The target is a HEAT repeat domain-containing protein from Methanocrinis.

Target sequence: MPSFIDEMNDTTAGLVLDLKYGPPEMRLDAAHALGETGDQRAVGPLIDALKDDDWMVREAIKDAVKKIRAEQLPARR

Starting nanobody, numbered sequentially along its chain: QVQLQESGGGLVQAGDSLRLSCAASGRTFNAEMMGWFRQAPGKEREFVAGIRWNKGRRHYADFVKGRFTISRDNVKNTVYLQMNSLKPEDTAVYYCAAIGLVEVGKEGKLTEYWGQGTQVTVSS

The two are predicted to dock like this:
Amino acid sequence: MPSFIDEMNDTTAGLVLDLKYGPPEMRLDAAHALGETGDQRAVGPLIDALKDDDWMVREAIKDAVKKIRAEQLPARR
Amino acid sequence: QVQLQESGGGLVQAGDSLRLSCAASGRTFNAEMMGWFRQAPGKEREFVAGIRWNKGRRHYADFVKGRFTISRDNVKNTVYLQMNSLKPEDTAVYYCAAIGLVEVGKEGKLTEYWGQGTQVTVSS
Repeated sequence: MPSFIDEMNDTTAGLVLDLKYGPPEMRLDAAHALGETGDQRAVGPLIDALKDDDWMVREAIKDAVKKIRAEQLPARR
Repeated sequence: QVQLQESGGGLVQAGDSLRLSCAASGRTFNAEMMGWFRQAPGKEREFVAGIRWNKGRRHYADFVKGRFTISRDNVKNTVYLQMNSLKPEDTAVYYCAAIGLVEVGKEGKLTEYWGQGTQVTVSS
């Protein structure tokens, strides 16, 4: 029953903080996890992070934004 | 609204320790992290350390890792920055921040609430 798995299931806000303030591998994992949440609240922070110094992190961010926006539900007719 | 009150700054000598405190009050802000930033004259404000609201995951900037420790008192809604082995390069105004995610339209934005800052001066 490893507790660090529970920490990886943080809220969207927690993942956004990992994306902004974490080391490269944490930022990469956070970008992937945010994409998996489907939470539109992550899109702004993801876009703000596109200037990341790490090439792989930038690609993960782009993929996450595309995934979240592709899963958007209609707001109304 | 969140109100942040910093304390603990001052003038110390190189090698000394100093402990900063920041008390948060207010019930309408749902901060995910509290932390510390600093700004030296002529420089941009830079991240120093942060601690997540729940379960206390900590983040440190590379330049302070090992010398500074962030901690939190959950009962008092207070965060502390223990600064050891201070160097003249650590001279700056230190700002407490509460950081949370809010919605702006459909997409979120990190929002920061800042204290007024406390001066730390390290003489050689």

All structures and outcomes here are computed predictions, untested by experiment.

E103D+K106G leaves predicted affinity about unchanged from the parent, the best design at the time. In CDR3, the shorter D103 still rests against the target's R41. Position 106 only grazes the target's Q40 and R41 with either residue, so the lysine appears dispensable. Neither edit is kept.

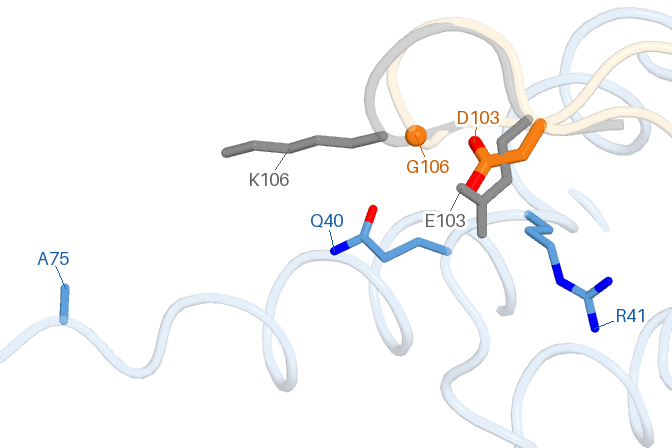
K106G and E103D near target Q40 and R41, with old side chains gray, new ones orange and target residues blue. Here and below, any dashes link polar atoms that lie close in one sampled model; the description keeps to bonds found in a majority of the models.

Under L101Y+G108K+L110N+E112V, the modelled interaction is strongly disfavoured. No reliable binding position emerges. In the parent, L101 contacts the target's T12, A13, R41 and P45, L110 covers its V16 and L17, and E112 pairs with its K20. Disturbing nonpolar packing and a salt bridge together may be too much, and the parent stays.

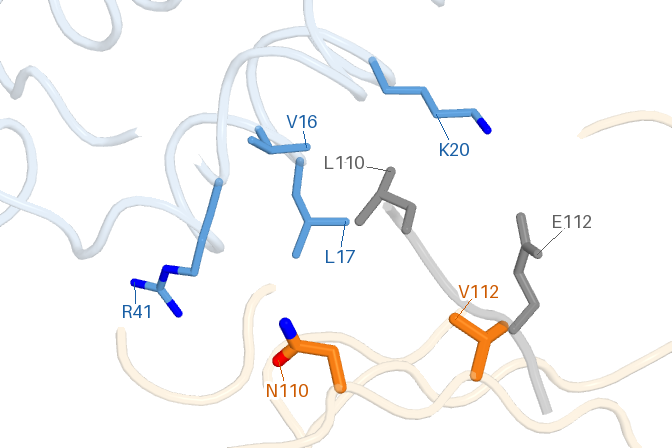
L110N and E112V by target V16, L17, K20 and R41, overlaid on the parent's pose.

The predicted effect of L101V+V104I+K106G+G108L on binding is an improvement. The nanobody repositions, with the smaller V101 against the target's A13 and L17. L108 takes over contact with the target's T12 and R41, which glycine hardly reached, and forms a backbone-to-backbone hydrogen bond with R41. The binder's E103 gains a salt bridge to that arginine, though E32, I99 and E107 lose contacts. Positions 104 and 106 scarcely engage, so repacking around 101 and 108 is the likelier cause. This variant becomes the parent.

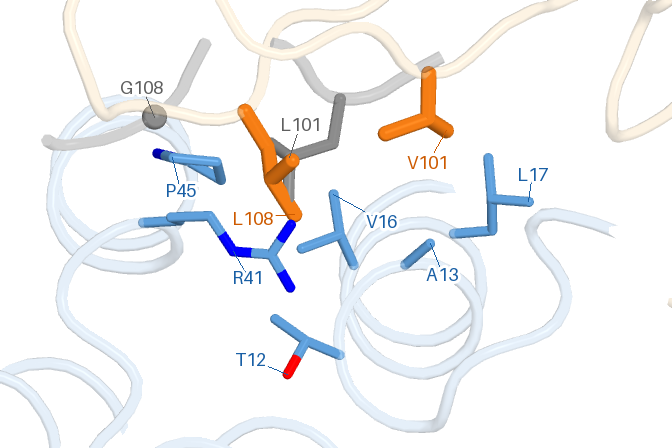
G108L and L101V among target T12, A13, V16, L17, R41 and P45.

If E32D+E107T is made, binding is predicted to be better. Position 32 in CDR1 remains peripheral. E107 only brushed the target's R41 and G44, whereas T107 hydrogen-bonds to the R41 backbone, a plausible but unisolated source of the gain. Both edits are carried forward.

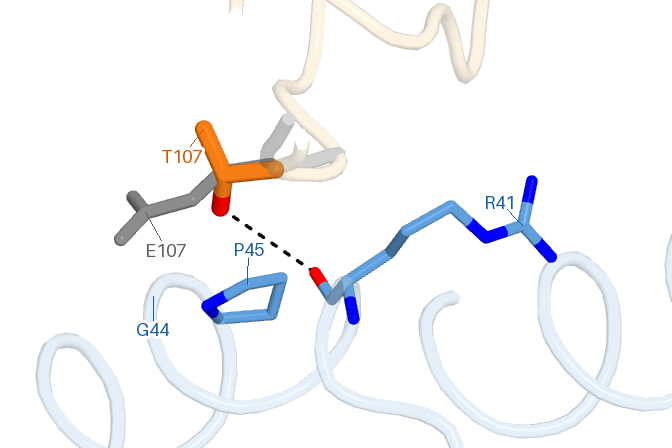
E107T beside target R41, G44 and P45.

Relative to the parent, H59Y+I99M+V101F+L110F weakens the modelled association. In CDR2, Y59 preserves histidine's hydrogen bond to the target's D18, and all three new rings touch more target residues. M99, however, largely loses isoleucine's contact with the target's Y21. That loss or the added bulk may outweigh the wider coverage, and the parent stays.

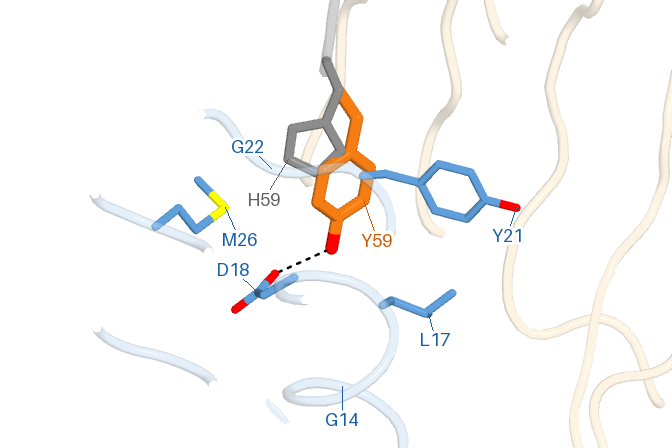
H59Y beside target L17, D18, Y21 and M26.

R57Y+L108K is predicted to make a far looser binder. The model finds no dependable arrangement for the pair. Tyrosine cannot reproduce the salt bridge from CDR2's R57 to the target's D18, and lysine would bring positive charge to where L108 meets the target's R41. Either could be responsible, and both are discarded.

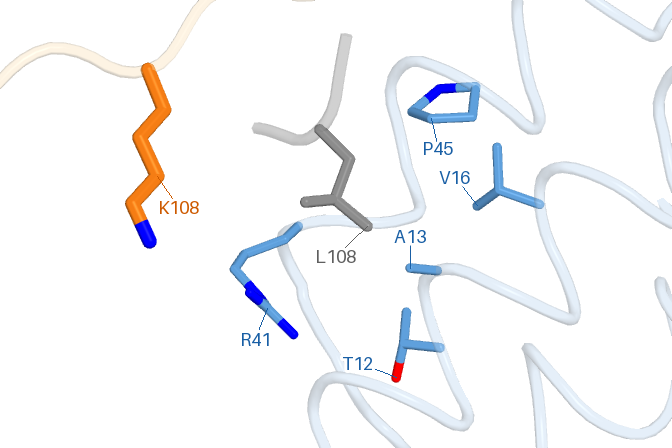
L108K near target T12, R41 and P45, overlaid on the parent's pose.

I99F+L108F sharply lowers predicted affinity. F99 still meets the target's Y21, while F108 keeps the backbone bond to its R41 and also reaches P45. Elsewhere, though, framework residue F47 leaves the target's Y21 and H59 loses its hydrogen bond to target D18. The larger rings may be accommodated at their neighbours' expense, and neither is kept.

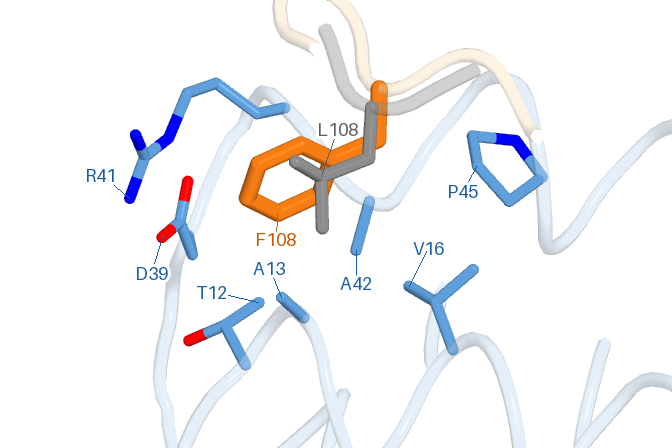
L108F among target T12, V16, R41 and P45.

Under R57N+I99V, the computed interaction is disfavoured. V99 retains contact with the target's Y21, but the short, neutral N57 no longer engages the target, and the nanobody settles differently. Losing the salt bridge to target D18 is the more evident cost. The parent stays.

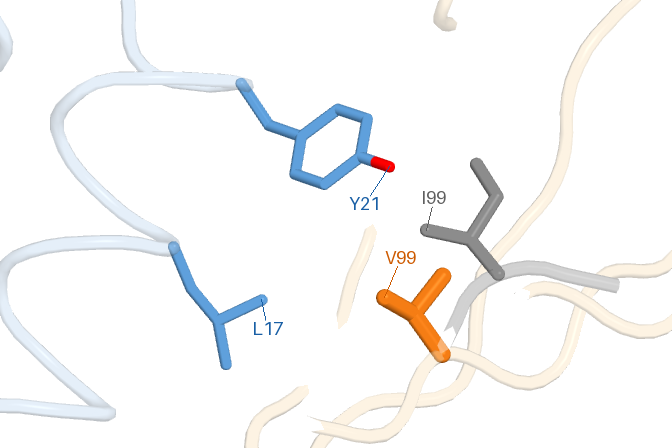
I99V beside target L17 and Y21.

The predicted effect of H59F+E103Y on binding is a reduction. F59 spreads over more of the target but cannot hydrogen-bond to its D18, and the binder's R52 also loses its salt bridge there. Y103 touches the target's R41 without pairing with its charge. Extra nonpolar contact seems a poor exchange for these polar bonds, and both edits are dropped.

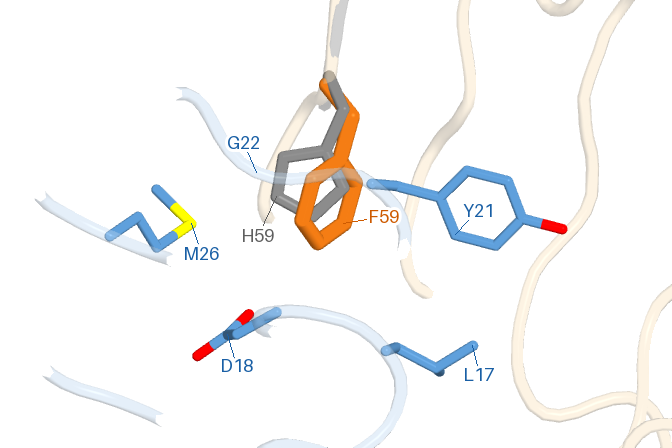
H59F beside target L17, D18, Y21, G22 and M26.

If E103D+E112K is made, binding is expected to be better. D103 preserves the salt bridge to the target's R41. E112 no longer pairs with the target's K20 in the parent, so reversing its charge sacrifices little. The binder's M33, L108 and L110 gain contacts with target L17, P45 and Y21 respectively, while T107 loses its hydrogen bond. The benefit may come indirectly from this repacking, and the variant becomes the parent.

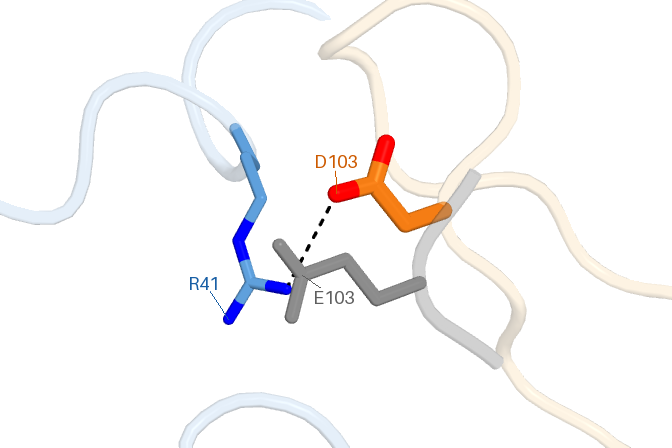
E103D beside target R41.

Relative to the parent, D32M+K55H+H59L+D103Y weakens the predicted association. The nanobody moves and picks up contacts near the target's N-terminus, where M32 and H55 both reach E7. But L59 gives up the hydrogen bond to target D18, and Y103 the salt bridge to target R41. The new contacts apparently do not compensate, so the parent stays.

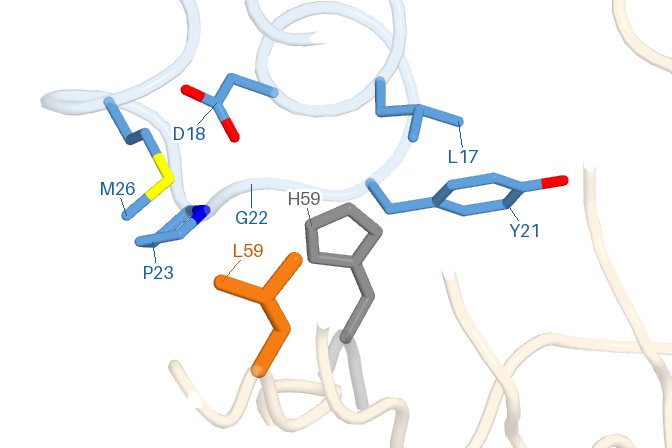
H59L near target D18, Y21 and M26.

D32N+H59L+D103Y+L110F is predicted to make a looser binder. N32 remains marginal, and F110 trades the target's Y21 for its V16 and L17 in an altered orientation. T107 gains hydrogen bonds to the target backbone, yet the same polar links from 59 and 103 are missing, which again suggests that they matter. Nothing is kept.

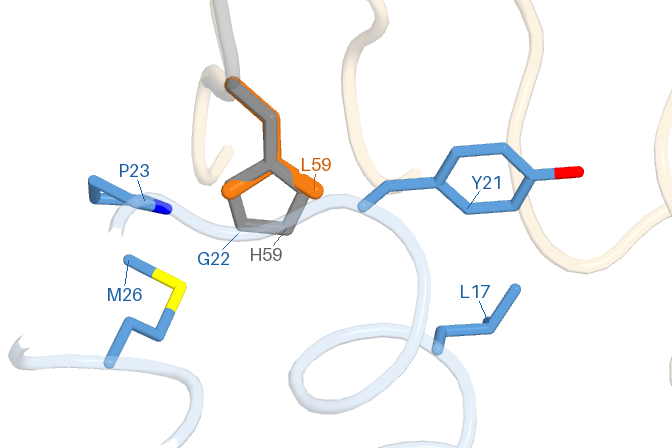
H59L near target L17, Y21 and M26, with the parent laid onto the new pose.

K55N+R57K keeps predicted affinity about the same. K57 maintains the salt bridge to the target's D18 and adds one to its D10, while losing arginine's contact with its M8. Position 55 stays at the fringe. Positive charge at 57 seems more important than the particular side chain, and the parent remains.

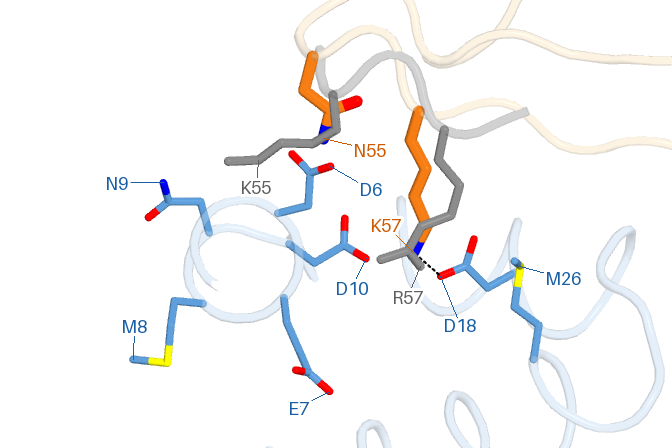
R57K and K55N near target M8, D10, D18 and M26.

Under K55R+I99V+G106Q+L110H, the modelled interaction is strongly disfavoured. R55 gains a salt bridge to the target's D10 and Q106 a hydrogen bond to its Q40. However, V99 and H110 both lose close contact with the target's Y21, and the binder's K112 now lies near the like-charged target K20. Peripheral bonds probably cannot offset poorer central packing, and the edits are dropped.

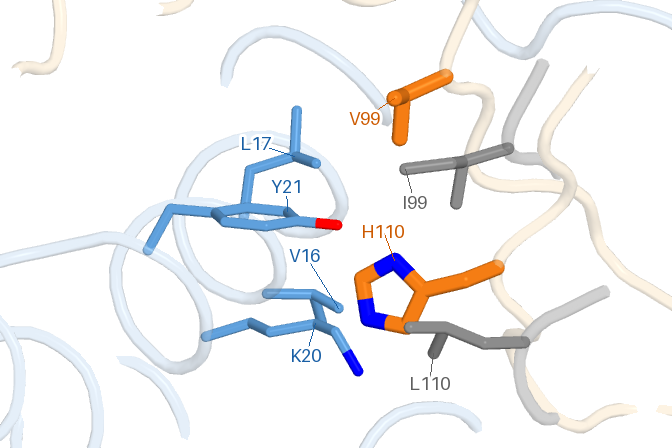
L110H and I99V beside target V16, L17, K20 and Y21.

The predicted effect of R52Q+N54S+H59R+I99W on binding is a large reduction. Q52 forfeits arginine's salt bridge to the target's D18, and neither it nor S54 holds onto the target. R59 supplies a replacement bridge but leaves the target's Y21. W99 still touches that tyrosine, though the binder's M33 loses it as the nanobody reorients. A charge partner for D18 seems insufficient without the surrounding fit, and the parent stays.

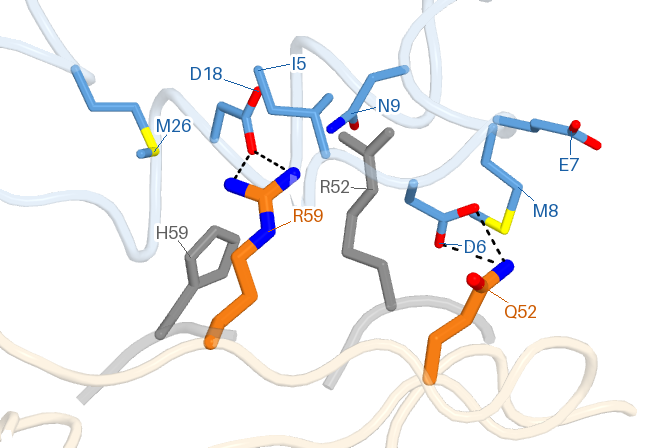
H59R and R52Q near target M8, D18 and M26.

If K55N+R58T is made, predicted binding is comparable. N55 exchanges a glancing contact with the target's D10 for one against its M8, and position 58 makes no lasting contact with either side chain. These CDR2 positions appear to tolerate such polar replacements, but neither edit is adopted.

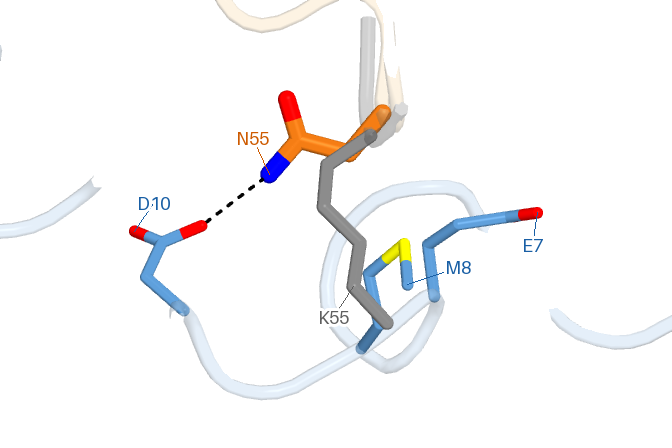
K55N near target E7, M8 and D10.

Relative to the parent, M33R+R57P+G106Y+L108T greatly weakens the modelled association. No credible docking remains to inspect. The edits put a charge where M33 covered the target's L17 and Y21, remove R57's bridge to target D18, and shrink L108 beside target T12, R41 and P45. Any of these could contribute, and the parent stays.

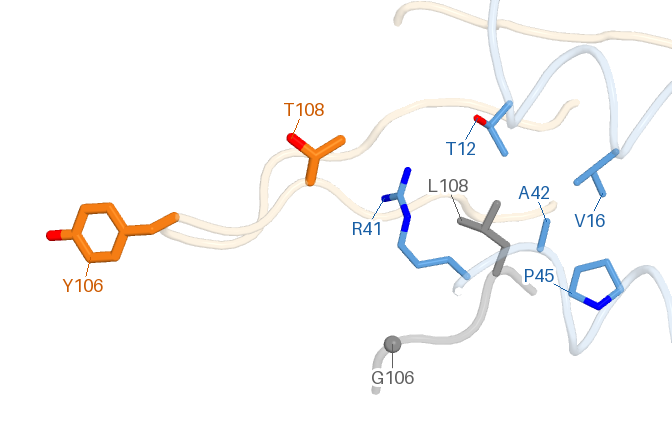
L108T and G106Y near target T12, R41 and P45, overlaid on the parent's pose.

The best design overall carries E32D+L101V+E103D+V104I+K106G+E107T+G108L+E112K. It is predicted to bind far better than the start, with moderate confidence in its interface.

Final sequence: QVQLQESGGGLVQAGDSLRLSCAASGRTFNADMMGWFRQAPGKEREFVAGIRWNKGRRHYADFVKGRFTISRDNVKNTVYLQMNSLKPEDTAVYYCAAIGVVDIGGTLKLTKYWGQGTQVTVSS

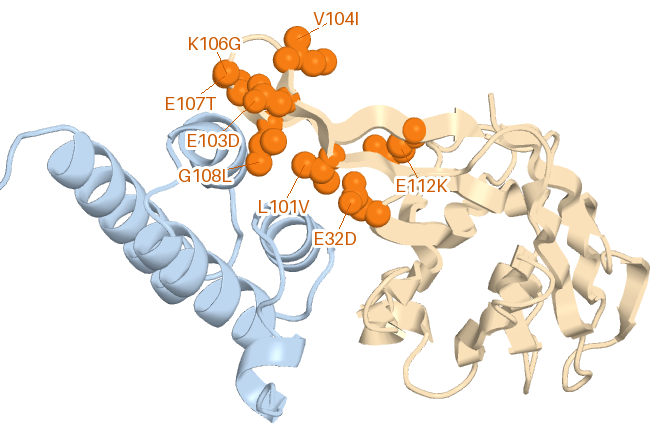
The final complex, with the target pale blue, the binder pale orange and side chains that differ from the start as orange spheres.

The predictions favour a binder that surrounds the target's Y21 with nonpolar side chains, here M33, F37, F47, I99 and L110, and satisfies the target's D18 with R52, arginine or lysine at 57, and a hydrogen bond from H59. In CDR3, they favour a compact valine at 101 against target A13, V16 and L17, leucine at 108 against target T12, R41 and P45, and an acid at 103 to pair with target R41. Positions 55 and 58 have some latitude.

Because edits always came in groups, these preferences are inferences. The predictions argue against removing the charge at 52, 57 or 103, replacing H59, introducing aromatic bulk at 99, 101, 108 or 110, or making 108 or 110 polar. New contacts at the rim repeatedly fail to make up for disturbing this core.